User: The target is a Replication initiator A N-terminal domain-containing protein from Lachnospiraceae, possibly one domain of a longer chain.
Target sequence: MEFRKFDYIDRVHSSQYDFIRIPKAMMDNDGFFGALSIQAKLLYGLLLDRMAVSMKNHWMDEQNRAYIIYPIKEIAEDLSISQRKTSDYLSELEQFGLIEKKQRGQGKPSILYVKNFVYENV
Starting binder, a 65-residue minibinder: DRRKSKAIKDSVIFQLNSGVTEKNYRKVAKKHARKVYGDEMSDKEIEEKVEELVERAKEEYEKLQ

Co-folded model of the target and the binder:
């Protein structure tokens, strides 16, 4: 049996990757986002990726706010973690103010509003 | 150390402006302060620091209204 090995990265490969992008501004433990776990920051990056799909499909509420539909089970599968851990990390983001959950009633999936991590003082 | 205190205060202002409950932004501020000050302050000192920073954040937020 012959084992595979990884290739070295070169200029041809560098544009072929699919990424979850985590904002660099969130990674400073002494900075604004320091209360968030690494796992919550990763989850936020995944939610931003889902927002790109929402914007492409023009999913807007009555107040022109973009939203996503991303069930906990699906998030848990995409991150390969438990639904309990997924819920805990979502709660971190909600308590911080970076997401808002909205229940839509029986039989409808919940929606998430994902807030912009870029902020300004007024 | 002004940077750590400023980061906590600024996040509380953000949370106030975002409509986060006082229970939640105090919980977040406490978690943040434990993370950045936990090696140099006791739990009591951290609680006092959080109270100071939250009150300063509320005052600053009122000025921005």
């Amino acid at each position: 049996m012959e084992f595979r090995k990884f290739d070295y990265i070169d200029r041809v490969h560098s544009s072929q990757y699919d990424f979850i992008r985590i904002p660099k501004a969130m990674m400073d433990n002494d900075g604004f986002f320091g209360a968030l776990s690494i796992q919550a920051k990763l989850l936020y990056g995944l939610l931003l990726d889902r927002m790109a799909v929402s914007m492409k499909n023009h999913w807007m509420d009555e107040q022109n706010r973009a939203y996503i539909i991303y069930p906990i089970k699906e998030i848990a599968e995409d991150l390969s973690i438990s639904q309990r851990k997924t819920s805990d990390y979502l709660s971190e983001l909600e308590q911080f103010g970076l997401i808002e959950k909205k229940q839509r009633g029986q039989g409808k999936p919940s929606i998430l509003y994902v807030k912009n991590f870029v902020y300004e003082n007024v | 150390d002004r940077r750590k205190s400023k980061a906590i205060k600024d996040s509380v202002i953000f949370q106030l402006n975002s409509g986060v409950t006082e229970k939640n932004y105090r919980k977040v501020a406490k978690k943040h302060a434990r993370k950045v000050y936990g090696d140099e302050m006791s739990d009591k000192e951290i609680e006092e620091k959080v109270e100071e920073l939250v009150e300063r954040a509320k005052e600053e937020y009122e000025k921005l209204q």
The structures and the binding outcomes we discuss are all computed; nothing here has been measured in a laboratory.

The starting binder is the first template. Trial 1 is lysine 31 to leucine. Lys31, on the binder's second helix, forms a salt bridge with the target's Glu92. Could you advise me whether this edit is predicted to weaken or strengthen the binder's grip?

Reply: It is predicted to weaken it, so the template stays as it was. Leu31 finds no lasting contact with the target, although the binder's Lys35 gains a hydrogen bond to the target's Asn29. The likely reason is that leucine has no charge to pair with Glu92 and makes no new contact of its own in exchange.

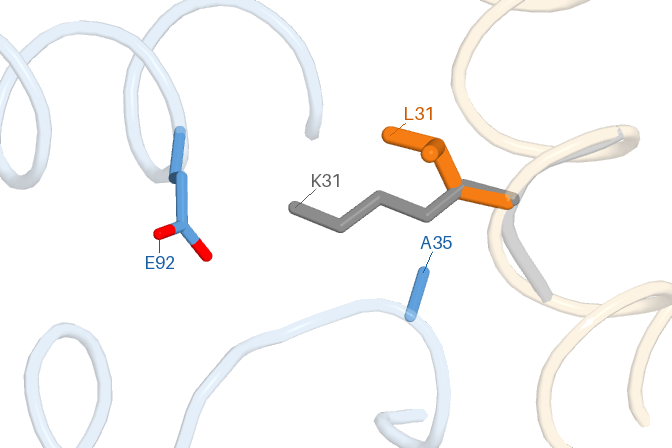
Lysine 31 to leucine, with the old side chain in gray, the new one in orange and the target's Ala35 and Glu92 in blue. These views use one predicted model apiece and draw its polar contacts as dashes; the text goes by what most predictions agree on, which may be fewer bonds.

User: Trial 2 is valine 36 to isoleucine, also on helix 2. Val36 only grazes the target's Asn29 and Asp30. Is predicted binding lower or higher after the edit?

Reply: Lower, and the template is kept. Ile36 now rests against Asp30, and the binder's His32 gains contact with the target's Phe32. Those are gains on paper, so the contacts don't explain the drop.

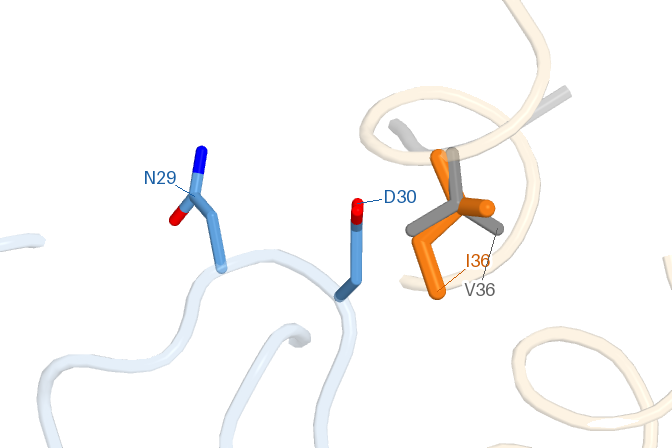
Valine 36 to isoleucine, beside the target's Asn29 and Asp30.

User: Trial 3 joins two helix 2 edits: lysine 27 to phenylalanine and lysine 31 to arginine. Lys27 lightly touches the target's Gln95, while Lys31 holds its salt bridge with Glu92. Is the double variant predicted to bind more strongly?

Reply: No, it appears to bind more weakly, and the template doesn't change. Phe27 packs against Gln95. Arg31 hydrogen-bonds to Gln95 and to the backbone of Ala35, but it only leans on Glu92 without the salt bridge. The binder's Gln15 also loses its hydrogen bond to the backbone of the target's Phe96. Those two losses may outweigh the gains, though the trial can't say which edit is responsible.

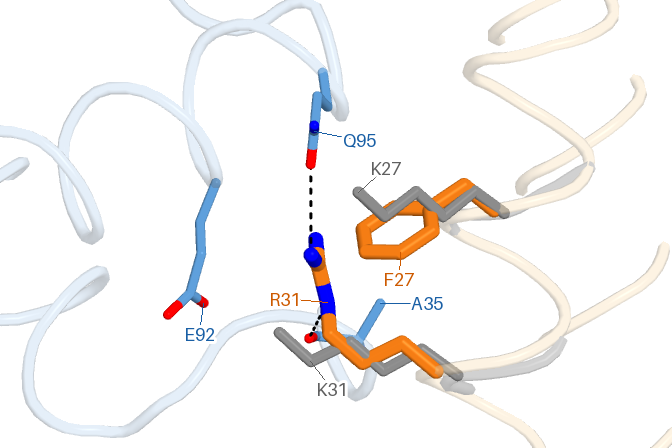
Lysine 27 to phenylalanine and lysine 31 to arginine, with the target's Ala35, Glu92 and Gln95.

User: Trial 4 is lysine 35 to threonine. Lys35, on helix 2, hydrogen-bonds to the backbone of the target's Gly34 and Leu36, and sits near the binder's own Lys41, a like charge. Is the edit expected to be harmful or helpful to the complex?

Reply: Harmful, by prediction; the template stands. Thr35 keeps the bond to Gly34's backbone and touches Asn29, but loses the one to Leu36. Gln15 also loses its contacts with Phe96, while Ile13 and Asn17 gain contact with the target's Val122 and His32 with Phe32. Threonine is probably too short to do all that lysine does, and easing the repulsion with Lys41 doesn't make up for it.

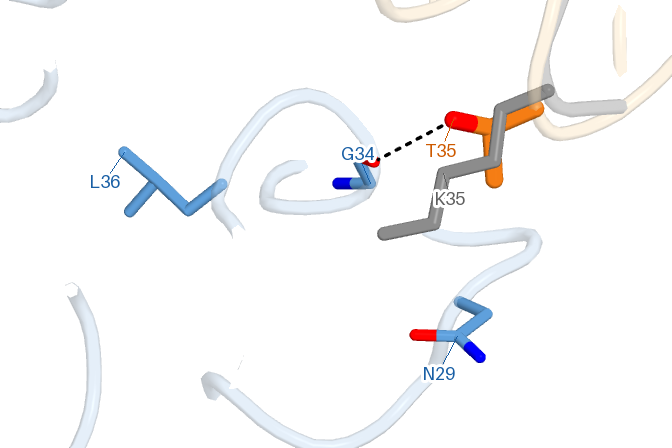
Lysine 35 to threonine, near the target's Asn29, Gly34 and Leu36.

User: Trial 5 is histidine 32 to methionine. His32, on helix 2, hydrogen-bonds to the backbone of the target's Gly31 and packs against Gly34 and Ala35. Going by the predictions, should I prioritize this edit when choosing binders to make?

Reply: No, deprioritize it; predicted binding falls by a large margin, and the template remains. The variant has no dependable modelled placement, so its new contacts can't be read. Methionine is similar in bulk but can't supply histidine's polar hydrogen bond, which may be the cost.

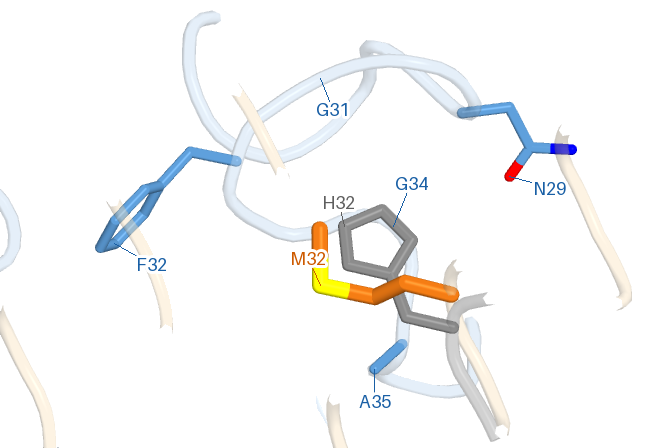
Histidine 32 to methionine, with the target's Asn29, Gly31, Phe32, Gly34 and Ala35.

User: Trial 6 is histidine 32 to phenylalanine, which keeps an aromatic ring at the same spot against Gly31, Gly34 and Ala35. If the template acquired it, which way would binding be expected to move?

Reply: Downward, most likely, and again by a large margin, so the template is unchanged. Here too, no trustworthy pose emerges. An aromatic ring alone seems not to be enough; phenylalanine lacks the polar nitrogens that let histidine hydrogen-bond.

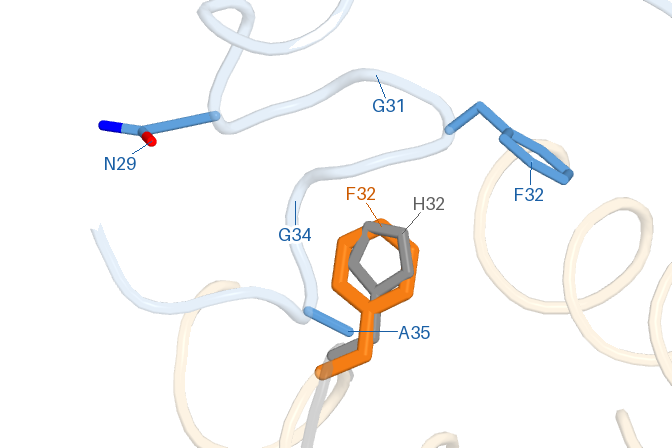
Histidine 32 to phenylalanine, with the target's Asn29, Gly31, Phe32, Gly34 and Ala35.

User: Trial 7 pairs lysine 27 to serine with lysine 31 to isoleucine. As before, Lys27 lightly touches Gln95 and Lys31 is salt-bridged to Glu92. Is the pair predicted to weaken or strengthen the grip?

Reply: Neither; the predicted grip is essentially unchanged, and the template is retained. Ser27 still just brushes Gln95. Ile31 gives up the salt bridge but packs on the target's Ala35, a nonpolar contact that leucine 31 didn't find. That may offset the lost charge pairing, though serine 27 could contribute too.

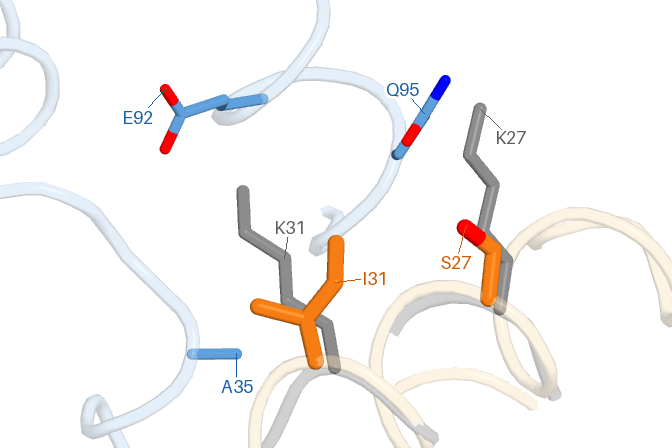
Lysine 27 to serine and lysine 31 to isoleucine, with the target's Ala35, Glu92 and Gln95.

User: Trial 8 moves to the binder's first helix: lysine 4 to leucine. Lys4 packs against the target's Asp30. Is predicted binding lower or higher afterwards?

Reply: Neither; it is essentially the same, and the template isn't replaced. Leu4 still packs on Asp30. Nearby, His32 shifts its hydrogen bond from the backbone of Gly31 to that of Asn29, and Lys35 gains one to Asn29. Lys4 had no salt bridge to lose, which may be why its charge matters little.

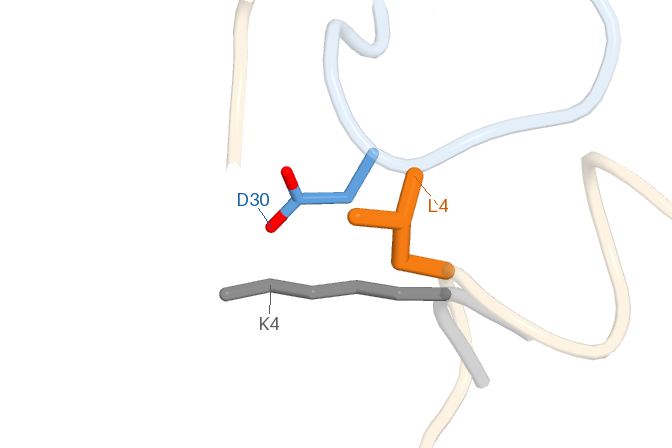
Lysine 4 to leucine, beside the target's Asp30.

User: Trial 9 is valine 28 to proline, within helix 2. Val28 packs against the target's Gln95 and Phe96. Is this variant predicted to bind more strongly?

Reply: No, it appears to bind far more weakly, and the template holds. No reliable pose is available for it. Proline fits poorly inside a helix, so the edit probably disturbs the helix as well as removing valine's contacts.

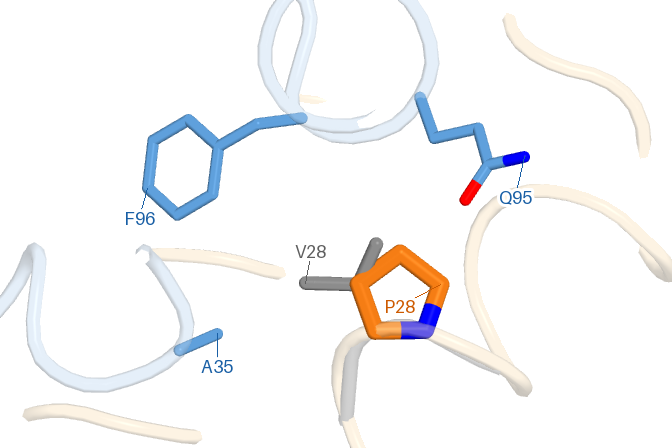
Valine 28 to proline, laid onto the earlier design's pose, near the target's Ala35, Gln95 and Phe96.

User: Trial 10 is histidine 32 to arginine. The same histidine contacts are at stake, with Gly31's backbone, Gly34 and Ala35, but arginine can also hydrogen-bond. Is it expected to be harmful or helpful?

Reply: Harmful, with a large predicted loss; the template stays. The placement is again too uncertain to read contacts from. Since arginine can hydrogen-bond, that ability alone seems insufficient here. Its greater length and full charge may suit the spot badly.

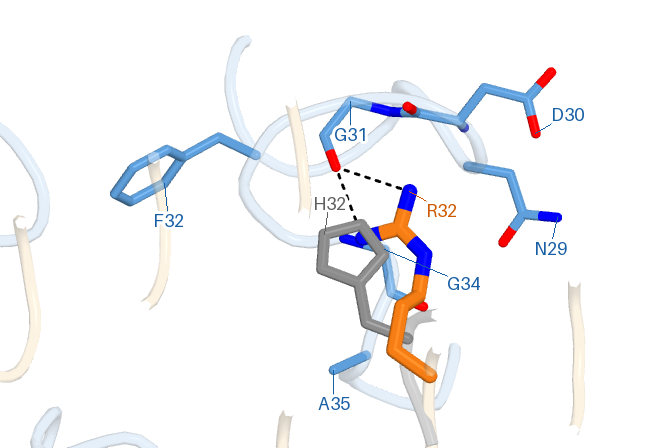
Histidine 32 to arginine, with the target's Asn29, Asp30, Gly31, Phe32, Gly34 and Ala35.

User: Trial 11 is serine 11 to alanine, on helix 1. Ser11 packs against the target's Phe32 and Phe96. On the predictions, should I prioritize it?

Reply: Yes, prioritize it; predicted binding rises, and the variant with Ala11 becomes the new template. Ala11 packs on Phe32 but no longer on Phe96, so the contact tally doesn't explain the gain. One plausible reason is that alanine leaves no polar hydroxyl against aromatic side chains.

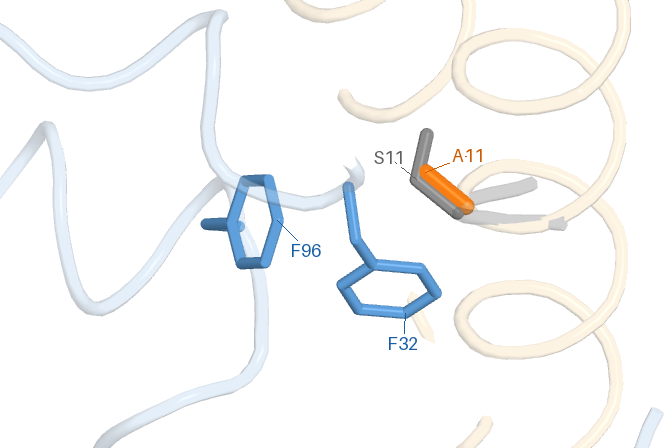
Serine 11 to alanine, beside the target's Phe32 and Phe96.

User: Trial 12, on the Ala11 template, is histidine 32 to valine. His32 still bonds to Gly31's backbone and packs on Gly34 and Ala35. Which way would binding be expected to move?

Reply: Downward, most likely, and far. The Ala11 template is kept. This variant also lacks a pose worth trusting. Valine is smaller and can't hydrogen-bond through its side chain, so it probably replaces neither part of histidine's role.

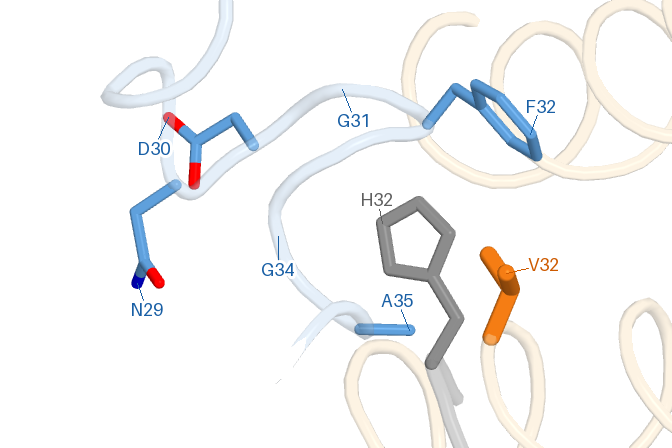
Histidine 32 to valine, with the target's Asn29, Asp30, Gly31, Phe32, Gly34 and Ala35.

User: Trial 13 is valine 20 to leucine, in the loop between the first two helices. Val20 lightly touches the target's Gln95, Phe96 and Gly97. Is the edit predicted to weaken or strengthen the grip?

Reply: Neither; the grip is predicted to stay about the same, and so does the template. Leu20 makes the same light touches and adds Glu94. The binder's Asn24 gains a hydrogen bond to Gln95's backbone, and Lys35 packs on Gly34. Swapping one nonpolar side chain for a slightly larger one seems to matter little at this edge.

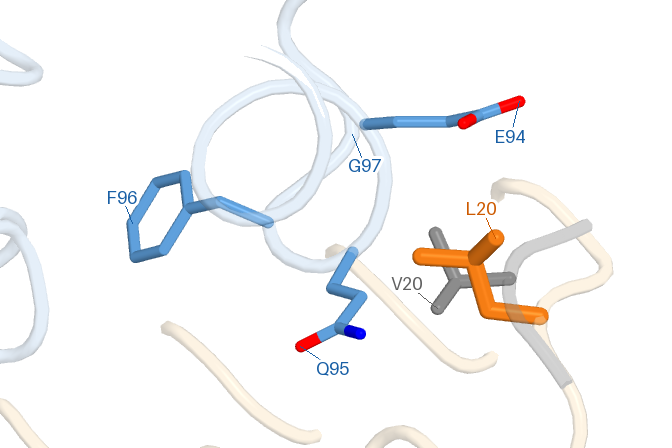
Valine 20 to leucine, near the target's Glu94, Gln95, Phe96 and Gly97.

User: Trial 14 combines alanine 7 to leucine, on helix 1, with lysine 31 to glutamine. Ala7 packs on the target's Gly31, and Lys31 holds the salt bridge with Glu92. Is predicted binding lower or higher?

Reply: Much lower, so the template is not updated. The pose is too unsure to show what either new residue touches. Leucine may be too bulky against Gly31, and glutamine has no charge for Glu92, but the trial can't separate the two.

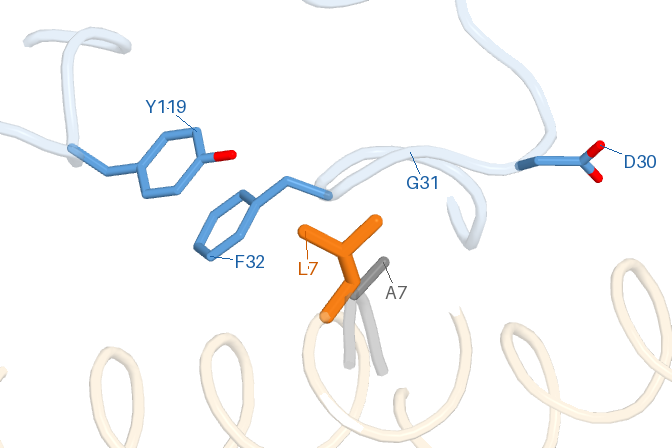
Alanine 7 to leucine, with the target's Asp30, Gly31, Phe32 and Tyr119.

User: Trial 15 pairs arginine 3 to histidine with alanine 11 to tryptophan, both on helix 1. In this template Arg3 only brushes the target's Asp30, and Ala11 packs on Phe32. Is the pair predicted to bind more strongly?

Reply: No, it appears to bind more weakly, leaving the template in place. His3 still only brushes Asp30. Trp11 reaches both Phe32 and Phe96, yet Asp10 loses Phe32, Gln15 loses its packing on Phe96, and Asn24 loses Gln95. Tryptophan's size may be crowding its neighbours, though histidine 3 can't be ruled out as a cause.

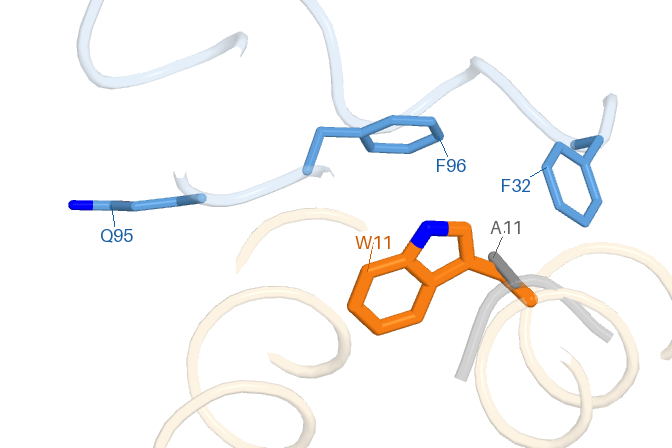
Alanine 11 to tryptophan, with the target's Phe32, Gln95 and Phe96.

User: Trial 16 is serine 18 to glutamine, on helix 1. Ser18 has no lasting contact with the target. Is the edit expected to be harmful or helpful to the complex?

Reply: Helpful, by prediction; the variant carrying both Ala11 and Gln18 is the new template. Gln18 packs on the target's Gly97 and hydrogen-bonds to Lys115, while the binder's Phe14 gains contact with Phe96, Gly97 and Leu98. The longer polar side chain probably reaches a partner that serine couldn't.

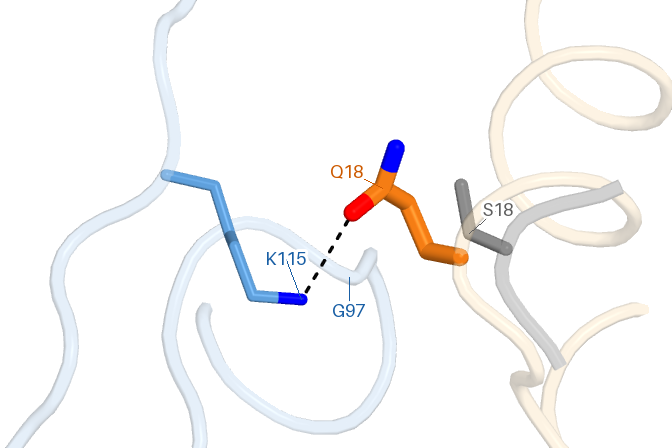
Serine 18 to glutamine, with the target's Gly97 and Lys115.

User: Trial 17 joins methionine 41 to leucine, in a loop, with lysine 63 to alanine, on helix 3. Neither original residue has a lasting contact with the target. Should I prioritize the pair, going by the predictions?

Reply: There is no particular reason to; predicted binding is unchanged, and the template carries on. Leu41 and Ala63 don't settle against the target either, which fits the flat result.

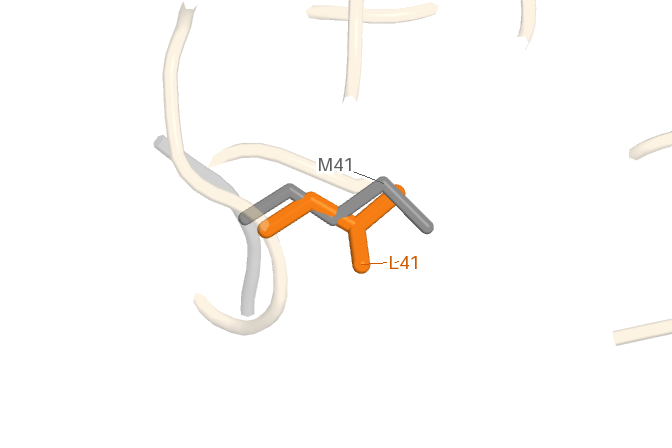
Methionine 41 to leucine, with no target residue close enough to be drawn.

User: Trial 18 pairs arginine 3 to tyrosine with alanine 7 to glycine, on helix 1. Arg3 brushes Asp30, and Ala7 packs on Gly31. If the template acquired both, which way would binding be expected to move?

Reply: Upward, most likely, so both edits join Ala11 and Gln18 in the new template. Tyr3 hydrogen-bonds to the target's Asp28 and packs on Asp28, Asp30 and Gly31. Gly7 only grazes Gly31 and Phe32. Elsewhere, Ala11 gains Phe96 and Phe14 gains Phe117. Tyrosine's mix of aromatic surface and hydroxyl may explain the gain, but glycine 7 was never tried alone, so the credit remains shared.

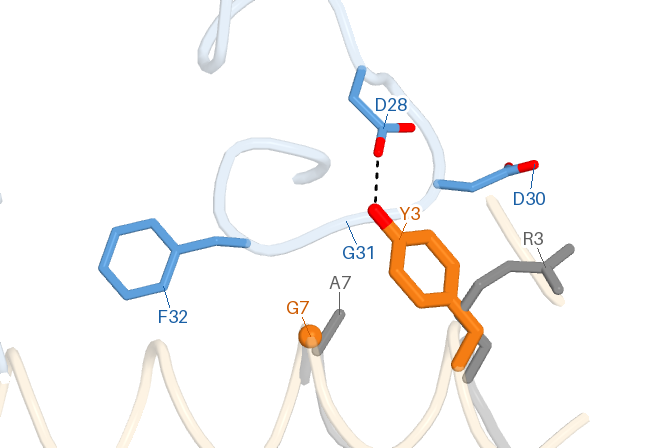
Arginine 3 to tyrosine and alanine 7 to glycine, with the target's Asp28, Asp30, Gly31 and Phe32.

User: Trial 19, on that template, combines lysine 31 to aspartate with valine 36 to isoleucine. Lys31 is salt-bridged to Glu92, and Val36 lightly touches Asn29 and Asp30. Is the pair predicted to weaken or strengthen the grip?

Reply: It is predicted to weaken it greatly, and the template is left alone. No firm pose supports a reading of the new contacts. Aspartate would put a negative charge near the negative Glu92, a likely source of repulsion, though isoleucine 36 may share the blame.

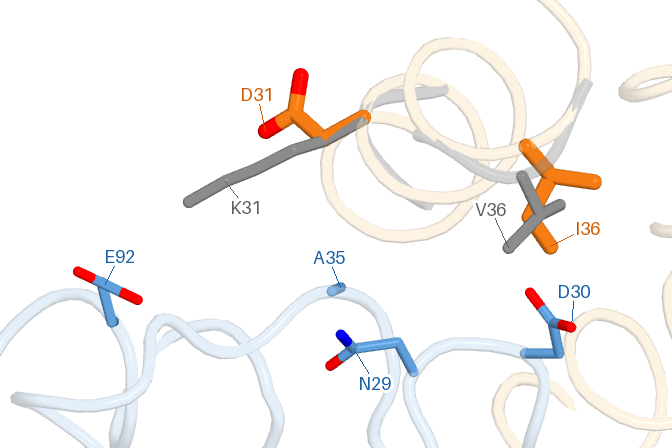
Lysine 31 to aspartate and valine 36 to isoleucine, with the target's Asn29, Asp30, Ala35 and Glu92.

User: Which design is the best overall, then?

Reply: The template from trial 18, which differs from the starting binder by tyrosine 3, glycine 7, alanine 11 and glutamine 18. It is predicted to bind far better than the start, with a confidently modelled interface.
Best design: DRYKSKGIKDAVIFQLNQGVTEKNYRKVAKKHARKVYGDEMSDKEIEEKVEELVERAKEEYEKLQ

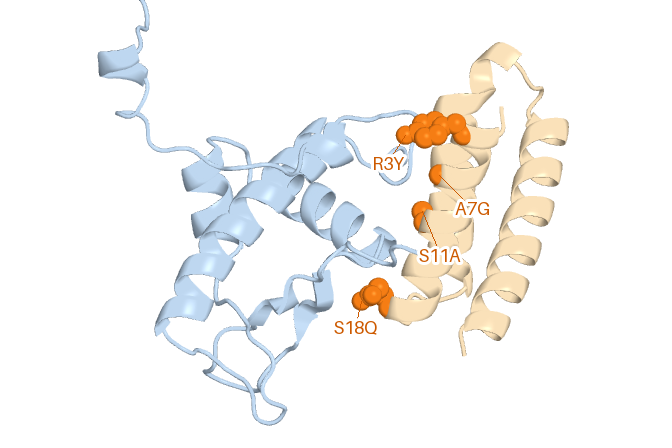
The whole final complex, with the target in pale blue, the binder in pale orange and the side chains that differ from the start as orange spheres.

User: What does this target want from a binder?

Reply: The predictions favor two binder helices working together. On helix 2, position 32 is the strictest: keep histidine, because methionine, phenylalanine, arginine and valine all bring large predicted losses. Position 31 favors a positive charge facing Glu92. Lysine is the safest choice there: leucine alone is worse, and arginine, glutamine and aspartate sit in pairs that do worse, while isoleucine held level alongside serine 27. Position 35 favors lysine's long, hydrogen-bonding side chain over threonine. Position 28 suits valine against Gln95 and Phe96, and proline should be avoided there. Position 36 does better with valine than with isoleucine, for reasons the contacts don't show.

On helix 1, position 11 favors small, nonpolar alanine beside Phe32 and Phe96; tryptophan did worse, though in a pair. Position 18 favors a longer polar side chain such as glutamine, which can reach Lys115. Tyrosine 3 with glycine 7 is favored as a pair, with tyrosine meeting Asp28 and Asp30; leucine at position 7 looks risky, though it was only tried together with an edit at 31. Phe14 and Gln15 also make substantial modelled contacts around Phe96, but no edit tested them, so keeping them is the cautious choice.

Positions 4 and 20 appear tolerant of leucine, and the paired edits at 41 and 63, away from the target, changed nothing. Effort is better spent where side chains meet the target, by matching charge, size and polarity there, than on adding bulk or contacts for their own sake.